Researcher: The target is a phage tail tape measure protein from Enterobacteriaceae, possibly one domain of it: NQRSMEENAQLLLGTKASFQLSNDDVSHVGDVLSATMNKSAADFQGLSDALTYLGPVARTAGVSLEQAAAMTGVLHDNNIRGSMAGTGSSAVVTRLQAPTGKAWDALKELGVKTSDSKGNTRPVFTILKEMQASFEKNRLGTAQQAEYMKTIFGEEASSAAAVLMTAASTGKLDKLTAAFKASDGKTAELVNIMQDNLGGDFKEFQ

The starting nanobody, numbered sequentially, is: QVQLVESGGGLVQVGGSLRLSCVVSGSIFSISIVGWYRQAPGKRREMVADIFILGSAYYAGSVKGRFTISRDNAKKTSYLQMNNVKPEDTGVYYCRLEGGGDYWGQGTQVTVSS

Folding the sequences together gives this model.
């Protein structure tokens, strides 16, 4: 990767700020960003563009840095890149955090709750898994599923939502998130695990 | 080649009842959200009721408790049962399908008279 020290510092510090992390976490932020760029189709510019949109939304929705990185990498591997990855993933998060109108009605019909009994927002990956499970339980055809996706996430974000829903349901997002959480000082080992389990799988689907 | 044909409109007295039907040609009915909308002269078209793919129904506040939307997938038909109608219910009623596309019928006139 050819990158100026200034550009690297700006991405690192901006990402740290967006997720309200401490100065003690800076090395970990760097490790997570590096692993994302090394194991996915995301390059520096694509990751920077995506996190510009996703970072601020992720913080308010309880989406961790590691989860945001997993979402970004998965989207890039499916040719949803840069700012499109950012706006698409941001829309998925915001639409599930506070659905209104037909989106709320559709989620209610599927039996998928976006908040718990105390009013807290439920985890985005969990909501996505439950949506997929509801599609299967209700034996919805692919056209019916597409209509729910369009209704809940909107036309522009439905492609990103479908990619993320598949990755959540197969366990790929959780596995990558866990690997990133354990990444301090282990970037090379983590990169190998991602290539075997996540990067390879996405390349096969291409 | 999707066609939506509304019927059942006409003149009805205040407090009366009327049942509208929307018959759809084509298999797209079963994958669609069905809506009923209405438009009074000089006003914007407004939602009256929606019925989702699994049968959940949602209503505009002005008709809640008085109108009932239903669907019969075997007949590819949606019904709007209008009870206790009021003068403000007067307008052209349209059915709408949202599924694979966005489709509208030609409309049927409902006139509420005293």

Modeller: All structures and binding outcomes here are computed predictions, not measurements.

Researcher: Is the nanobody's F52→Y mutant worth pursuing for binding?

Modeller: No, it is predicted to bind worse. In CDR2, F52 rests against the target's K102, D105, A106 and E109. Tyrosine adds only a hydroxyl, which may not fit there, but the mutant cannot be placed reliably enough to tell.

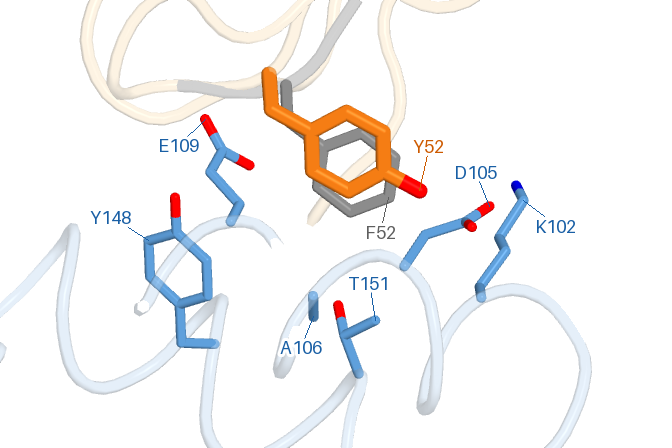
F52→Y near target K102, D105, A106 and E109, with the old side chain gray, the new one orange and target residues blue. Here and below, any dashes link polar atoms that lie close in one sampled model; some don't hold up in repeat predictions, and the text doesn't count them.

Researcher: What's the binding outcome of G99→L?

Modeller: A predicted reduction. G99 in CDR3 only grazes the target's E147. Leucine adds bulk and restricts the backbone, but with no dependable model of the complex, the cause is unclear.

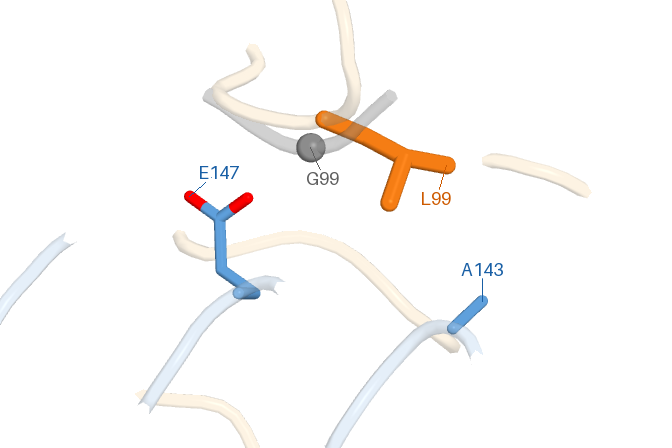
G99→L beside target A143 and E147.

Researcher: Is I31→T with I33→T an improvement or a regression?

Modeller: A regression in modelled binding, so the starting design remains the incumbent. In CDR1, I31 lies against target A143 and Q144, while I33 brushes E147 and T151. Smaller, polar threonines may weaken that packing, though the pose is uncertain and neither change is isolated.

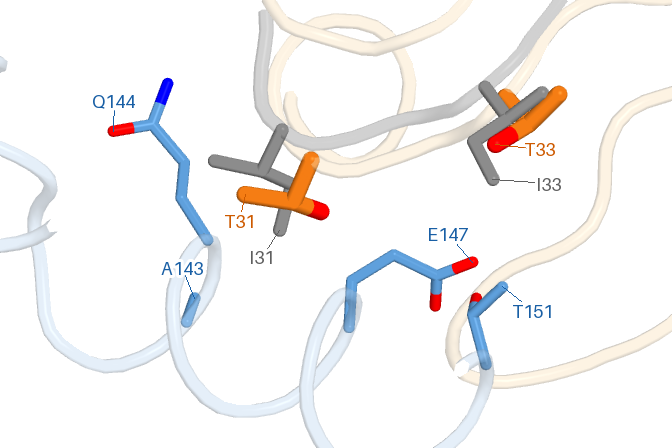
I31→T and I33→T near target A143, Q144, E147 and T151.

Researcher: Rate I33→F with I53→L as positive, negative or null for affinity.

Modeller: Positive, by prediction, and this becomes the incumbent. Where isoleucine hardly reached, F33 settles against target E147, Y148 and T151. In CDR2, L53 keeps contact with target Q144 and Y148 but gives up E147. The ring plausibly fills spare room, although the gain belongs to the pair.

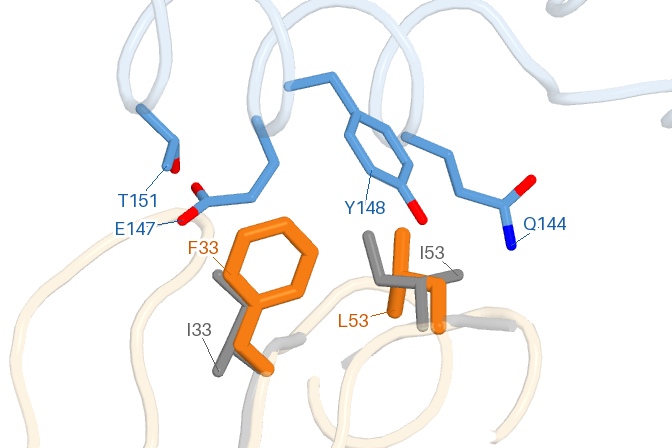
I33→F and I53→L with target Q144, E147, Y148 and T151.

Researcher: Is F52→A worth pursuing on that new incumbent?

Modeller: No, predicted binding is far worse, with no trustworthy pose. A methyl group probably cannot replace a ring that spans the target helix from K102 to E109.

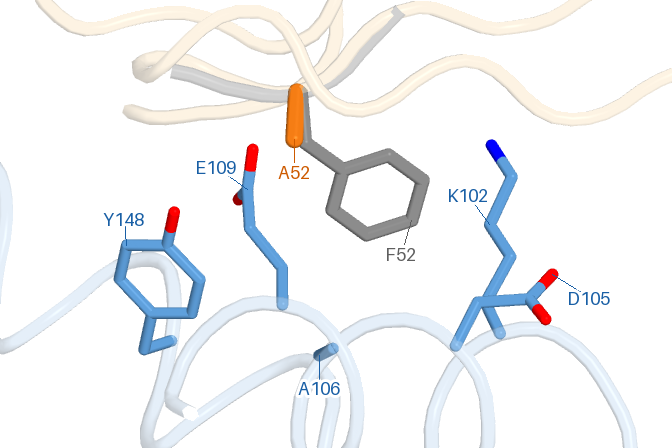
F52→A laid onto the earlier pose, near target K102, D105, A106 and E109.

Researcher: What does G99→I do to binding?

Modeller: No meaningful shift is predicted, so glycine stays. I99 reaches target A143, which binder I31 lets go. Binder Y58 loses its hydrogen bond to target D105 but gains packing against G101 and K102. These and other rearrangements around K102 may cancel out.

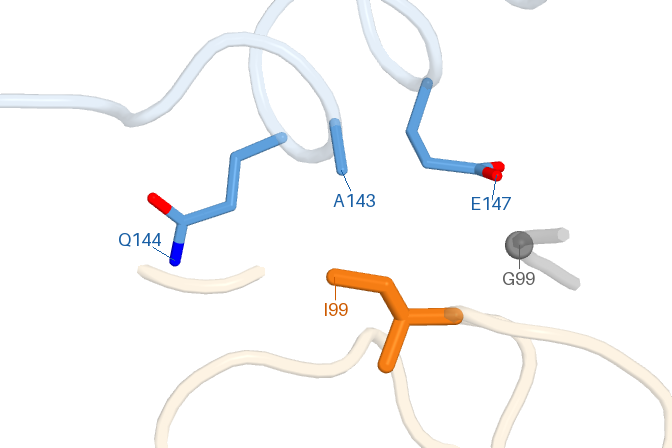
G99→I beside target A143, Q144 and E147.

Researcher: Is F33→T an improvement or a regression over the incumbent?

Modeller: A large predicted regression, leaving the pose unresolved. Threonine is probably too small to cover target E147, Y148 and T151, which supports a role for the phenylalanine ring.

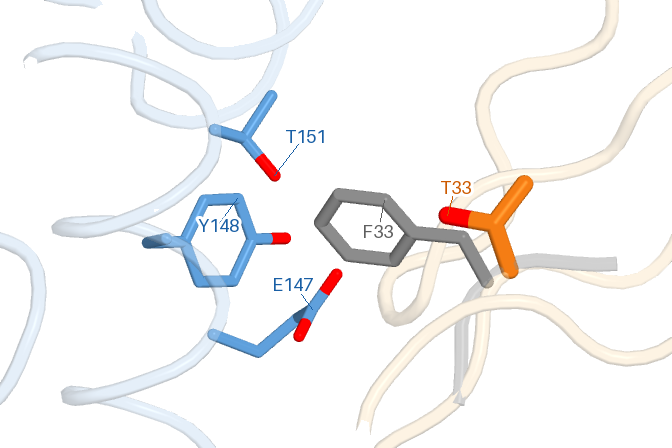
F33→T with target E147, Y148 and T151.

Researcher: How would you rate L54→T for affinity?

Modeller: Strongly negative, as computed. L54 in CDR2 touches target E109 and N138, and its backbone hydrogen-bonds to E109. The mutant has no reliable placement, but shorter, polar threonine may lose leucine's packing.

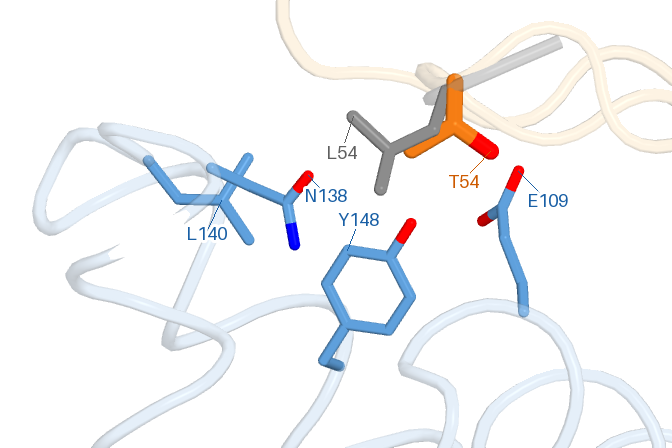
L54→T laid onto the earlier pose, near target E109, N138 and L140.

Researcher: Is L53→V with G100→P worth pursuing?

Modeller: No, it is expected to bind far worse. L53 leans on target Q144 and Y148, while G100 in CDR3 skims E147 and K150. Valine shortens the reach and proline constrains the loop. Either could be responsible, and the pose is too uncertain to say.

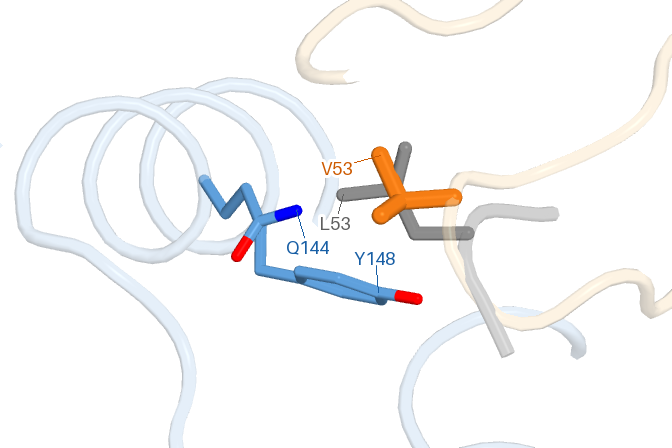
L53→V beside target Q144 and Y148.

Researcher: What's the binding outcome of G55→P with G99→S?

Modeller: A large predicted reduction, without a settled pose. The backbone of G55 in CDR2 hydrogen-bonds to target E109, and proline has no amide hydrogen to donate. That is a plausible cause, but the serine near target E147 may also contribute.

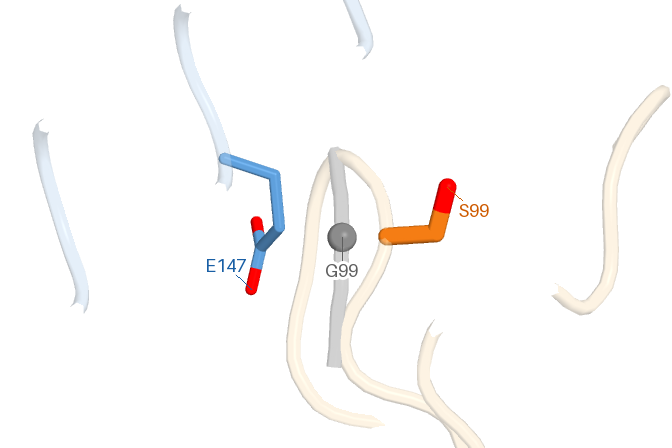
G99→S laid onto the earlier pose, beside target E147.

Researcher: Is S30→V with Y58→S an improvement or a regression?

Modeller: A regression in predicted binding. S30 in CDR1 hydrogen-bonds through its backbone to target Q144. Y58 in CDR2 lies against target D105 and bonds to its backbone. Serine may sacrifice that packing, or valine may disturb CDR1, but no dependable structure separates these possibilities.

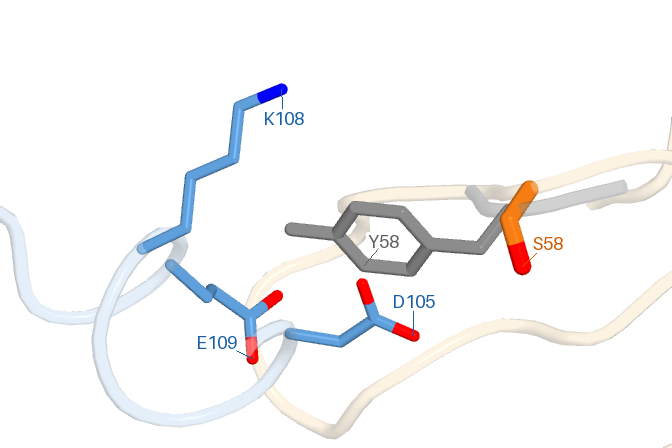
Y58→S near target D105, K108 and E109.

Researcher: Rate Y58→H for affinity.

Modeller: Strongly positive in the predictions, making it the incumbent. H58 still rests against target D105, though without tyrosine's hydrogen bond. Elsewhere, binder F33 gains a backbone hydrogen bond to target E147, and binder L53 gains packing there. The smaller ring may let the whole nanobody seat better.

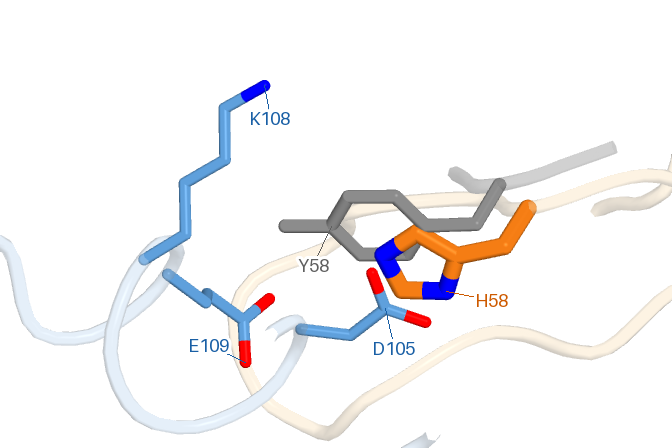
Y58→H near target D105, K108 and E109.

Researcher: Is L54→I worth pursuing?

Modeller: No, modelled binding is worse. I54 keeps the contacts with target E109 and N138 and adds L140. Binder L53 gains a backbone hydrogen bond to target Y148, but F33 loses its own to target E147. Branching nearer the backbone may shift the fit, so extra contacts need not help.

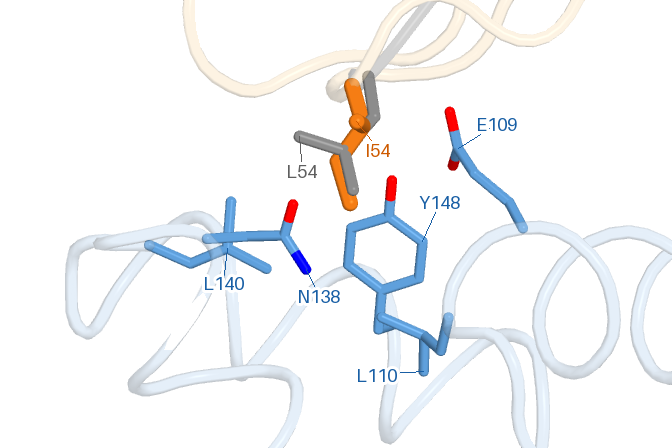
L54→I among target E109, N138, L140 and Y148.

Researcher: What's the binding outcome of S56→N?

Modeller: A predicted reduction. S56 in CDR2 hydrogen-bonds to target E109 through both backbone and hydroxyl. Asparagine keeps the backbone bond and packing but loses the side-chain bond. A new backbone bond from binder G99 to target K150 apparently fails to compensate.

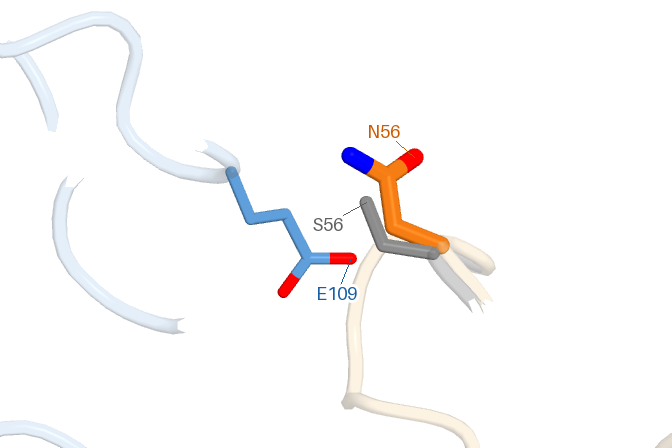
S56→N beside target E109.

Researcher: Is S56→K an improvement or a regression?

Modeller: A large regression in computed binding. Despite its opposite charge, lysine forms no salt bridge with target E109, and the hydroxyl's bond disappears. Binder F33 loses its hydrogen bond to target E147, while binder L53 and E98 lose packing against E147 and K102 respectively. A short donor seems to suit this spot best.

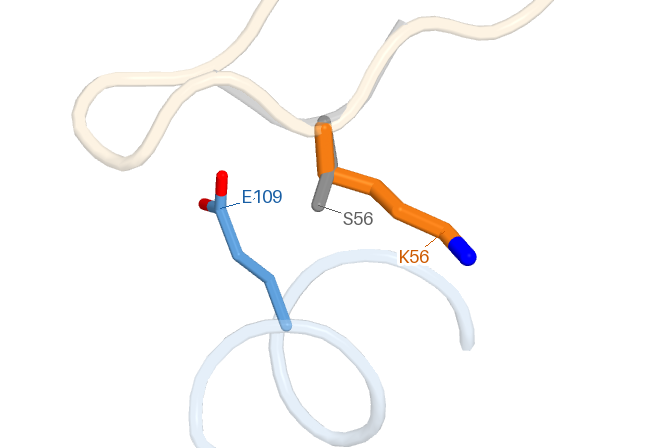
S56→K beside target E109.

Researcher: Is I31→Y positive, negative or null for affinity?

Modeller: Null, by prediction, so isoleucine stays. Tyrosine meets the same target residues, A143 and Q144, and its extra bulk seems to find no new partner.

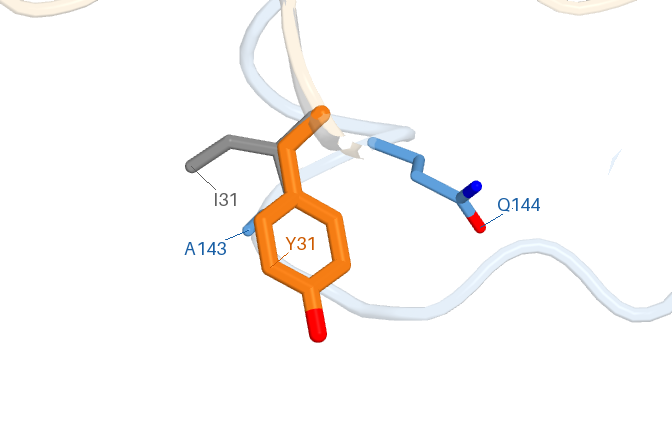
I31→Y with target A143 and Q144.

Researcher: Is L54→Y worth pursuing?

Modeller: No, it is predicted to bind far worse. The ring may be too large for leucine's place by target E109 and N138, although the mutant's position is uncertain.

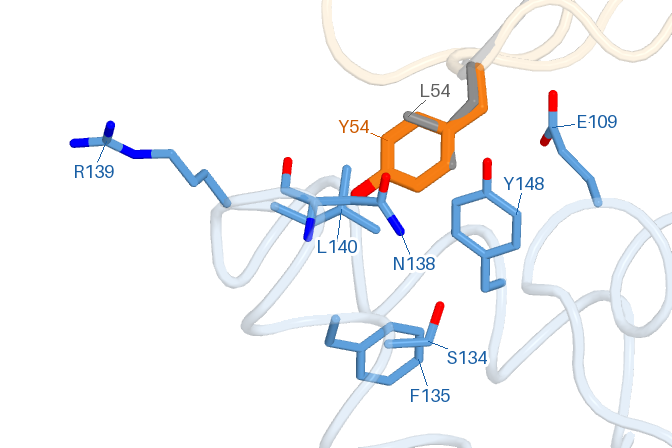
L54→Y laid onto the earlier pose, near target E109, N138, L140 and Y148.

Researcher: What's the binding outcome of E98→G?

Modeller: A predicted improvement, giving a new incumbent. E98 in CDR3 lies against target K102 and forms a salt bridge with it, whereas glycine merely brushes target E147. Those contacts don't explain the gain. Perhaps a more flexible loop fits better.

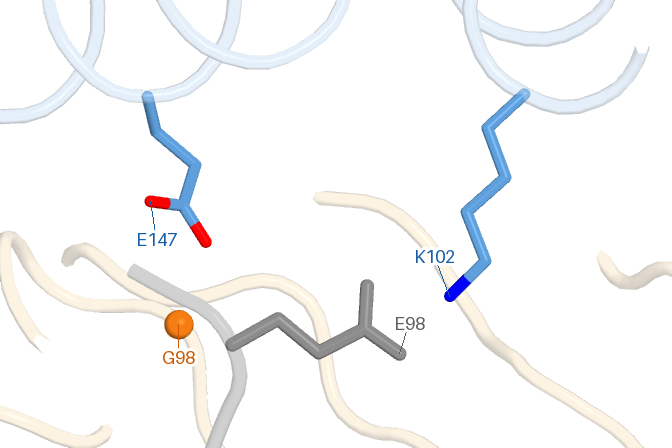
E98→G near target K102 and E147.

Researcher: Which design is best overall?

Modeller: The one carrying I33→F, I53→L, Y58→H and E98→G. It has a confidently modelled interface and is predicted to bind far better than the start: QVQLVESGGGLVQVGGSLRLSCVVSGSIFSISFVGWYRQAPGKRREMVADIFLLGSAHYAGSVKGRFTISRDNAKKTSYLQMNNVKPEDTGVYYCRLGGGGDYWGQGTQVTVSS

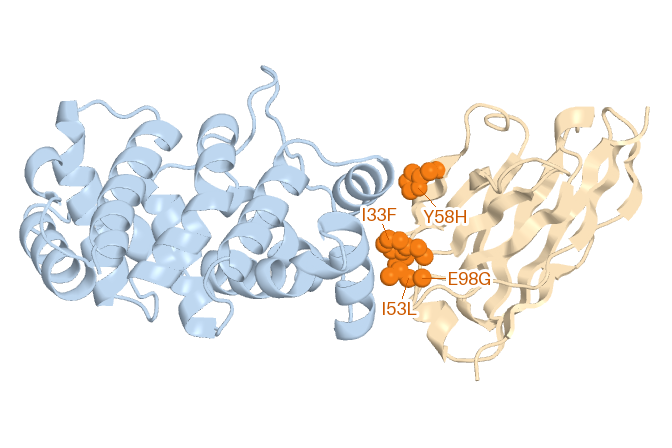
The final complex, with the target pale blue, the binder pale orange and side chains differing from the start as orange spheres.

Researcher: What does this target want from a binder?

Modeller: The predictions favor close packing against its helices. Binder F33 and L53 together cover target Q144, E147, Y148 and T151, while the backbones of F33 and G99 hydrogen-bond to E147. Phenylalanine at binder position 52 covers target D105, A106 and E109, and histidine is favored over tyrosine at 58.

Target E109 takes hydrogen bonds from the backbone of binder L54, G55 and S56, and from the serine hydroxyl. Target K102 pairs with binder D50 and hydrogen-bonds to framework Y37, with glycine favored over another acid at binder position 98.

Binder position 31 tolerates tyrosine, and 99 tolerates isoleucine, though leucine fares worse in the starting design. The predictions disfavor threonine at 33, alanine or tyrosine at 52, threonine, isoleucine or tyrosine at 54, and longer side chains at 56. Prolines at 55 and 100 are suspect too, though each appears only alongside another change.